A binder for this site on a HEPN domain-containing protein from Clostridium had to cover exposed hydrophobic side chains, including the target's F143, L146 and F192, while accommodating charged neighbours such as E140, R144 and E186. Burying the former is usually favourable, but burying a charge without a partner is costly. All structures and binding effects described here were computed, and experiments would be needed to confirm them.

Target sequence: MDFNELKNYSDKNKYILSTIPKATEDYISARCLIINGILNNGLILVKEAIDKYLKAYIWINDENFDPRGKSFTLEELVESAKKNGLDLAIYTGLIRKISEFYKLRYTDNLFKLKEYKAEDLYEIDSLIIYLNNSLKLPPEIKFRILGIEHYISFDLANSIEIPKNHYLKWLEENNKPVKGLIKKLEPEYFAFKRSLTP

Starting binder, a 76-residue helical miniprotein: MSLDDFLSDALNRAQLLLPHIDRVSPDEVRRRLRALERDAREAAARRAEFTKDMKIKHRFLRQDIRSIRRRLARMR

Predicted starting complex, target first:
């Protein structure tokens, strides 16, 4: 999208068009780091991604909310999103863990990192996909944002002539099964999978 | 493949190319541009079948094709 097209959008829509792709990149980067054992930096990027999705959600649903140049805690964003109709009940534990970790990000937090398990990563996947789907973007915005499922598409990443973002190809091999999991990571599916564990 | 899926696939290929176009050889950009132009023409031949969403996707596809042409014209 070039500058001339972008200038025709409202400030809110410009924010959405720039911020949601960045949130998705943060999440994909986070997942890559976590899978490779770089949990501290990965969890920081999870929090950054959640912040961006929540800010966009709140502005979409509250015309008087403008997050540009303002600072918010994750707790404030969660509360504002809930007031605007976002149901986060099943993610309360995960969000608390991420918030507490983020507050300790500059300290030696190895003992806190031991609290994170493989199931937490799948819950992170579920939350991100839920947040992304909750945005309910109109077609004139939605179709200008590359869908989260296409960040790991093989079609472009397998081109010899495009300088591969090694990140995208690496995600396919090591961030499996993002494409196949997007539909399976919806909140009800994740809750169902958890119910099968004694 | 449905016409809606066809348009979505073409639009996604354009959106994947544009951010990285300066890192792609001019010959590969031309090849991808020709494919996108063909897809836009094939979809336009079925314009009577367009839903509201398909019209928006086709419009964005044409806009992206123009952007790719402009960037290609500036490549060495």
């Amino acid at each position: 999208m070039d500058f001339n097209e972008l200038k025709n959008y409202s400030d809110k829509n410009k924010y959405i068009l720039s911020t949601i792709p960045k949130a998705t990149e943060d999440y994909i980067s986070a997942r890559c780091l976590i899978i490779n054992g770089i949990l501290n930096n990965g969890l920081i990027l999870v929090k950054e991604a959640i912040d961006k999705y929540l800010k966009a959600y709140i502005w979409i649903n509250d015309e008087n909310f403008d997050p540009r140049g303002k600072s918010f805690t994750l707790e404030e964003l969660v509360e504002s999103a809930k007031k605007n109709g976002l149901d986060l009940a099943i993610y309360t534990g995960l969000i608390r863990k991420i918030s507490e970790f983020y507050k300790l990000r500059y300290t030696d937090n190895l003992f806190k990192l031991k609290e994170y398990k493989a199931e937490d990563l799948y819950e992170i996947d579920s939350l991100i996909i839920y947040l992304n789907n909750s945005l309910k973007l109109p077609p004139e915005i939605k179709f200008r944002i590359l869908g989260i499922e296409h960040y790991i598409s093989f079609d472009l990443a397998n081109s010899i002539e495009i300088p591969k973002n090694h990140y995208l190809k690496w995600l396919e091999e090591n961030n499996k099964p993002v494409k196949g999991l997007i539909k399976k990571l919806e909140p009800e599916y994740f809750a169902f999978k958890r119910s099968l564990t004694p | 493949m449905s016409l809606d899926d066809f348009l979505s696939d073409a639009l996604n290929r354009a959106q994947l190319l544009l951010p990285h176009i300066d890192r792609v050889s001019p010959d590969e950009v031309r090849r991808r541009l020709r494919a996108l132009e063909r897809d836009a023409r094939e979809a336009a031949a079925r314009r009577a079948e367009f839903t509201k969403d398909m019209k928006i996707k086709h419009r964005f596809l044409r806009q992206d094709i123009r952007s790719i042409r402009r960037r290609l014209a500036r490549m060495r």

In the starting model, binder helix 1 lay against the target's F143, L146 and H150. Helix 3 also surrounded F143, and its D64 and R70 formed salt bridges with target R144 and D2. Each mutant was made from the running best and compared with it.

F60Y, in helix 3, was predicted to bind more weakly. The binder's F60 had rested against target E140, F143 and R144, whereas the mutant could not be placed reliably. The added hydroxyl may have been hard to accommodate there.

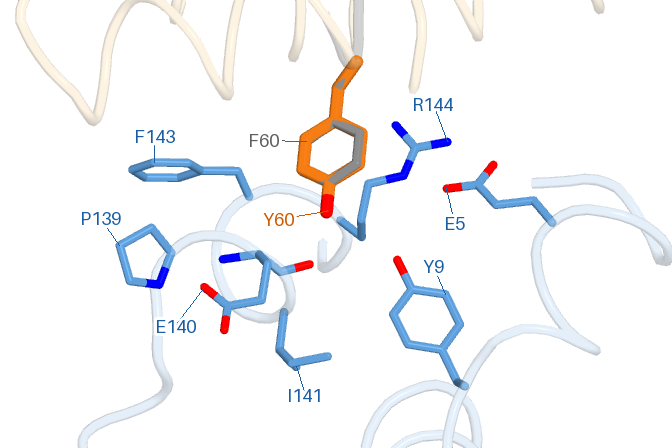
F60Y overlaid on the earlier pose near target E140, F143 and R144, with the old side chain gray, the new one orange and target residues blue. Here and below, any dashes link polar atoms that lie close in one sampled model; the discussion ignores those that don't recur across predictions.

L16W, in helix 1, left predicted binding essentially unchanged. The tryptophan kept leucine's contact with target L146 and also reached F154, but the binder shifted position. The extra surface brought no net benefit, and the leucine stayed.

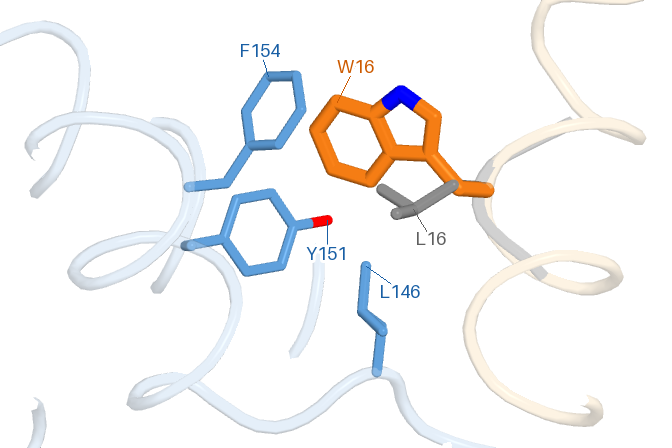
L16W beside target L146, Y151 and F154, with the old binder overlaid on the new pose.

E28F+Q63Y was expected to be a weaker binder. E28, in helix 2, had no lasting contact with the target, and Q63, in helix 3, only grazed target E5 and R144. The mutant had no dependable binding geometry, so neither aromatic replacement could be singled out.

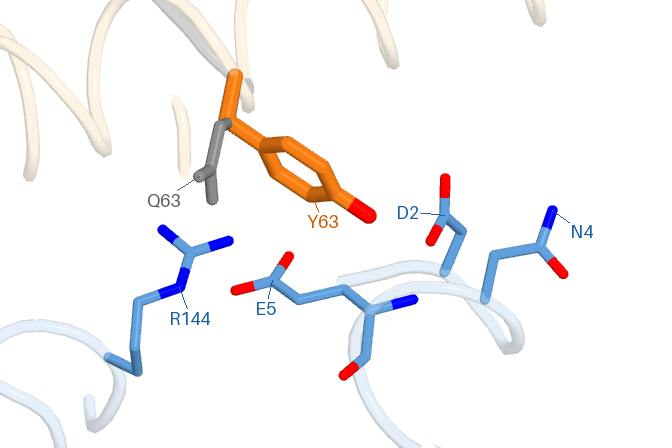
Q63Y overlaid on the earlier pose near target D2, E5 and R144.

E28N+K57R gave a predicted loss. The binder's K57 had leaned on target F143 from helix 3, and arginine kept the charge in a broader group. The mutant's placement was again uncertain, leaving the cause unresolved.

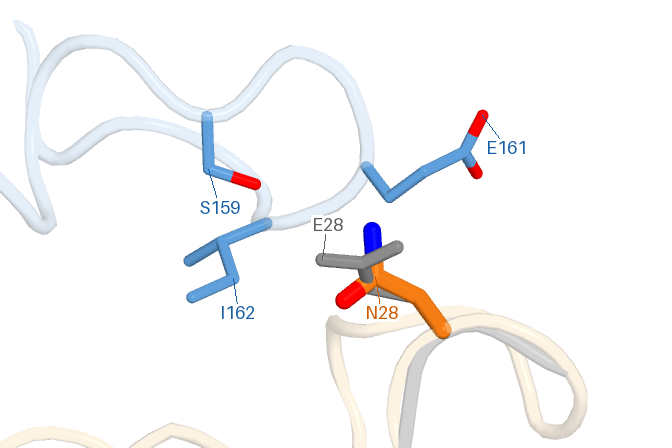
E28N overlaid on the earlier pose near target S159, E161 and I162.

N12Y+R23Y made no appreciable difference to predicted binding. In helix 1, Y12 traded asparagine's hydrogen bond to target H150 for packing across L146 and H150, perhaps an even exchange. Loop position 23 made no consistent contact with either side chain. The starting design remained the running best.

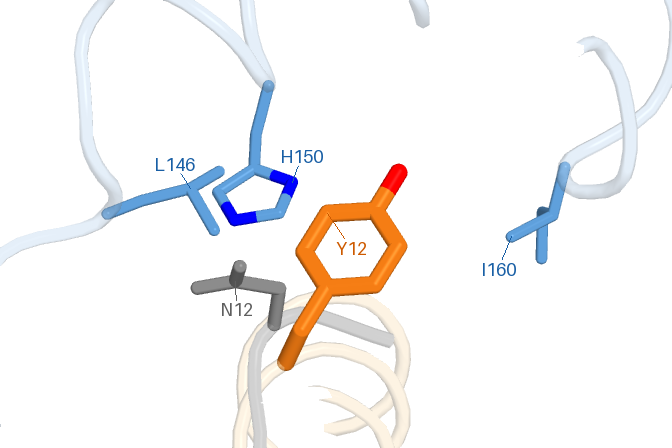
N12Y beside target L146, H150 and I160.

P19K was predicted to bind more tightly and became the running best. The proline in helix 1 had no regular partner, whereas lysine formed a salt bridge with target E25 and lay against Y151. Removing proline may also have relaxed the helix, since binder H20 and R23 now reached target F154 and L196, respectively.

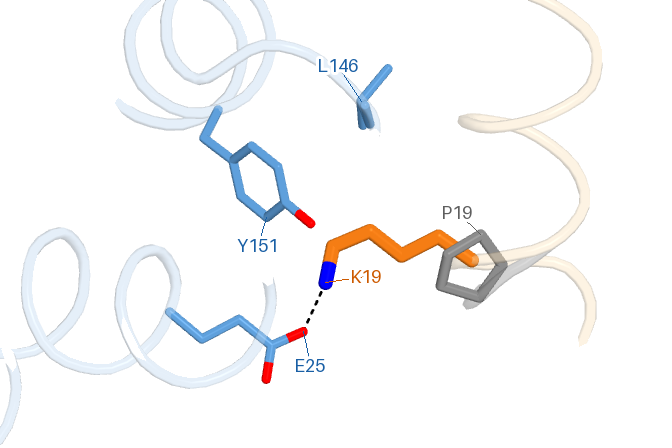
P19K beside target E25, L146 and Y151, with the old binder overlaid on the new pose.

F60E brought a large predicted loss. The ring's packing against target E140, F143 and R144 gave way to a complex that could not be modelled with confidence. Glutamate probably both removed hydrophobic cover and brought a negative charge close to E140.

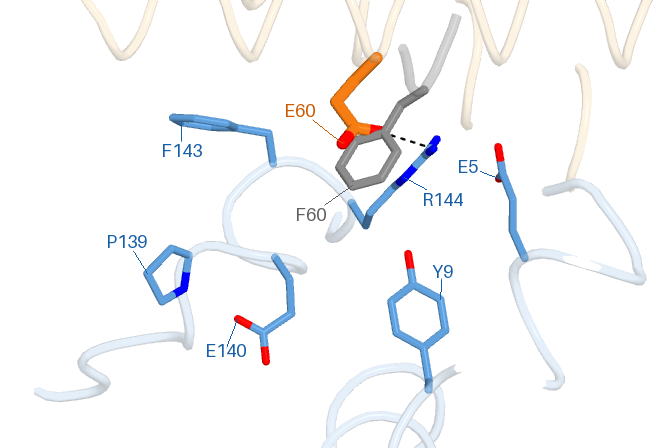
F60E among target E140, F143 and R144.

L11T+F60Y was expected to be a much weaker binder, and no trustworthy pose emerged. L11, in helix 1, and F60 had both touched target F143, so both replacements added polarity around that ring. Threonine's share of the loss could not be separated from tyrosine's.

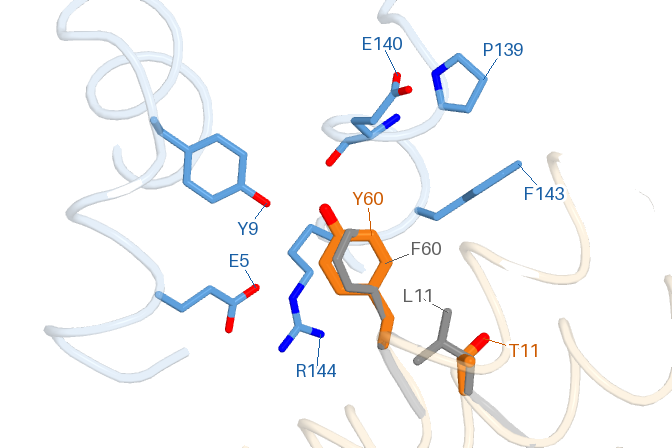
L11T+F60Y overlaid on the earlier pose near target E140, F143 and R144.

D9K+D53E produced a predicted gain and was carried forward. In helix 1, D9 had sat near the like charge of target E188. K9 instead lay against target E186, which also gained a salt bridge from binder R13, although N12 lost its hydrogen bond to target H150. In helix 3, E53 kept aspartate's contacts with target P139 and F143. Relief of repulsion was a plausible explanation, but neither replacement was tested alone.

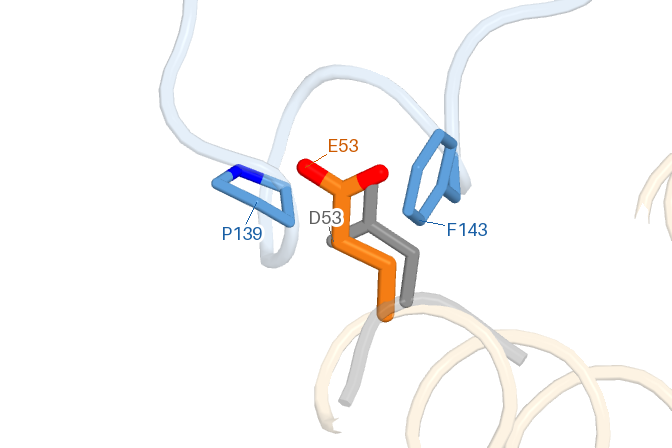
D53E beside target P139 and F143.

Q15M was expected to be a stronger binder and took over as the running best. In helix 1, glutamine had hydrogen-bonded to the backbone of target F143 and touched L146. Methionine gave up that bond and settled against F143, R144 and L146, suggesting that flexible hydrophobic packing was worth more here.

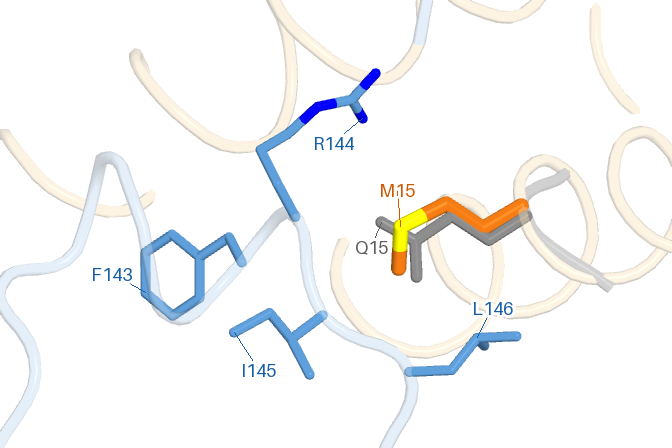
Q15M beside target F143, R144, I145 and L146.

K57L+F60Y was predicted to bind far more weakly. Leucine kept lysine's contact with target F143, while Y60 hydrogen-bonded to target Y9 and the backbone of E140. Binder E53 gained a salt bridge to target K142 but left P139. The new polar contacts evidently did not compensate for whatever had been disturbed.

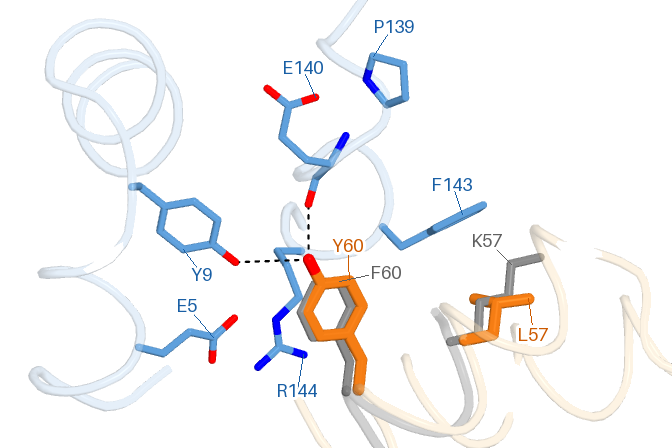
K57L+F60Y near target Y9, E140, F143 and R144.

F60Y alone, in this newer background, also gave a large predicted loss, so tyrosine was sufficient to explain the preceding result. It made the same hydrogen bonds, but neither it nor binder M15 now packed against target F143. Satisfying the hydroxyl may have come at the expense of the hydrophobic fit.

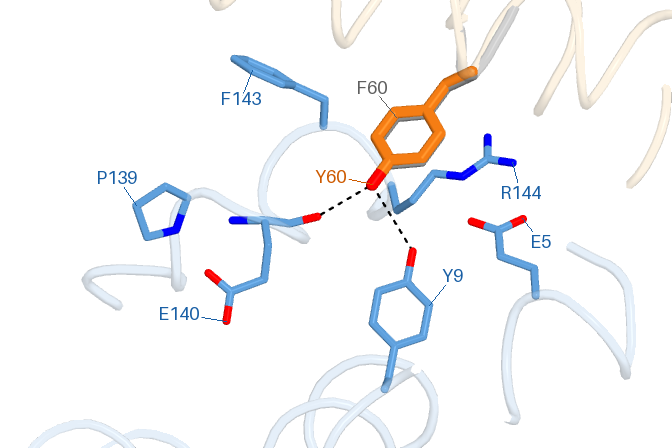
F60Y near target Y9, E140, F143 and R144.

R23K was expected to be a much weaker binder, despite conserving the charge. By this stage the binder's R23 lay along target L196 and hydrogen-bonded to T197 through both backbone and side chain. Lysine kept only a hydrogen bond from its backbone, and the contacts of binder K9 and R13 with target E186 vanished. Arginine seemed to have become an anchor, which would explain why this position had tolerated tyrosine before the loop was engaged.

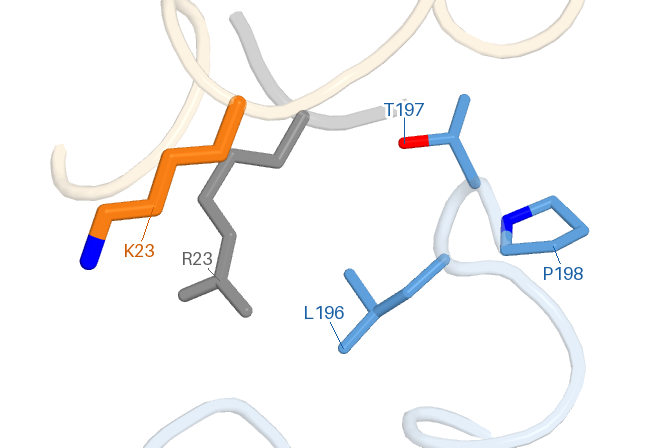
R23K beside target L196, T197 and P198.

N12S+K57L was predicted to bind more tightly and became the running best. Asparagine had rested on target H150, whereas serine only brushed L146 and H150. L57 stayed against target F143, although binder M15 lost touch with that ring. An uncharged neighbour may have suited F143, but the contacts did not explain the gain, and neither replacement was isolated.

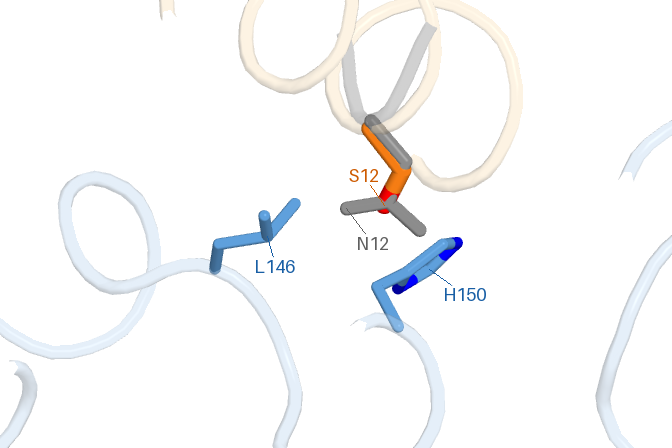
N12S beside target L146 and H150.

L11F+L17V, both in helix 1, led to a large predicted loss. L11 had touched target F143, while L17 had only skimmed F192. Phenylalanine could have crowded the interface, and valine is a poorer helix former, but without a credible pose both explanations remained conjecture.

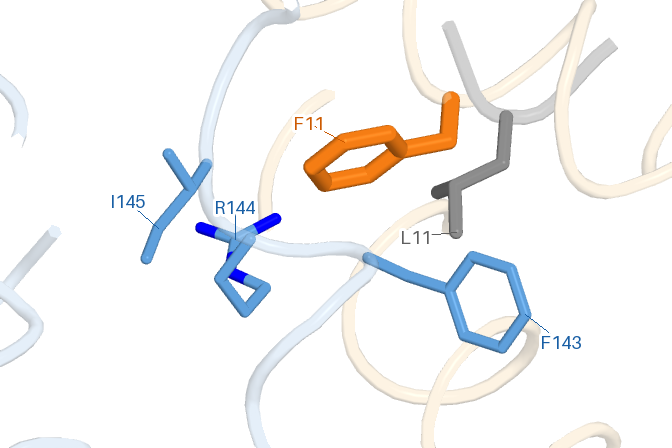
L11F near target F143, R144 and I145.

M15V+R23V was predicted to bind much more weakly. Methionine had spanned target R144, I145 and L146, while the shorter valine reached only L146. V23 lost its hold on target L196 and T197, and the binder's contacts with E186 disappeared, as they had with R23K. Either shortened side chain could have contributed.

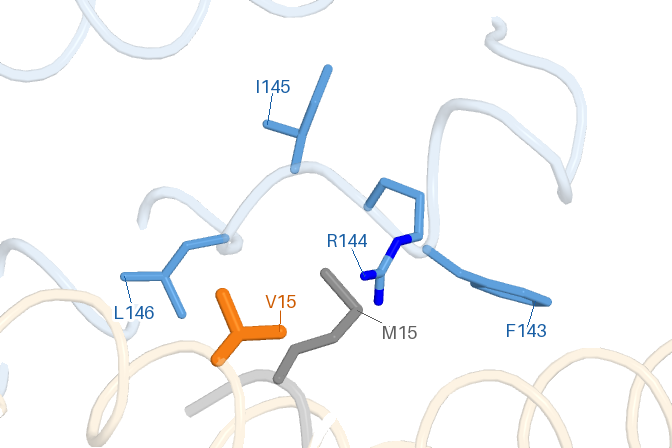
M15V beside target F143, R144, I145 and L146.

H20G+I56R was expected to be a far weaker binder. Glycine removed the histidine's packing against target F192 and L196 and may have loosened helix 1. In helix 3, arginine kept isoleucine's contact with target F143 but lost E140. The binder shifted and let go of target E186, with the responsibility undivided between the replacements.

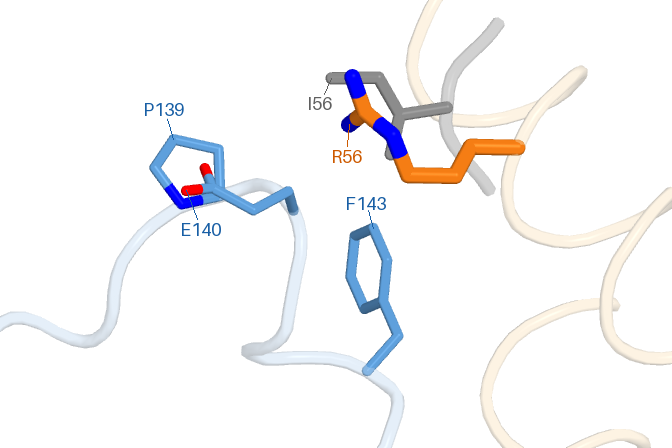
I56R beside target P139, E140 and F143.

The best design overall carried D9K+N12S+Q15M+P19K+D53E+K57L. Its interface was modelled with confidence, and it was predicted to bind far more tightly than the starting design.

Its sequence: MSLDDFLSKALSRAMLLLKHIDRVSPDEVRRRLRALERDAREAAARRAEFTKEMKILHRFLRQDIRSIRRRLARMR

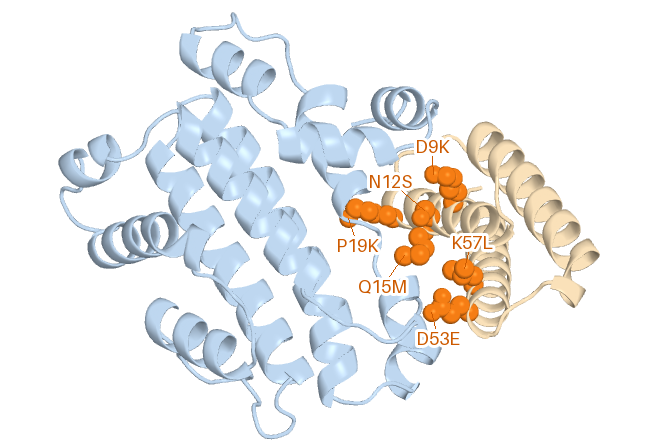
The whole final complex, with the target pale blue, the binder pale orange and side chains that differ from the start shown as orange spheres.

The predictions favoured a hydrophobic collar around target F143, supplied by binder L11, I56, L57 and F60, with the clearest evidence for keeping phenylalanine at 60. Along helix 1, they favoured a long, flexible nonpolar side chain at 15 against target R144 to L146, and leucine sufficed at 16. Around that core, the preferred design had lysine at 19 for target E25, positive charges at 9 and 13 near E186, histidine at 20 over F192 and L196, and arginine at 23 for L196 and T197. The salt bridges from binder D64 and R70 persisted but were never tested.

The predictions argued against tyrosine or glutamate at 60, proline at 19, and shortening R23 once it was engaged. With less certainty, because the replacements came in pairs, they also disfavoured an acid at 9, threonine or phenylalanine at 11, valine at 15, glycine at 20 and arginine at 56.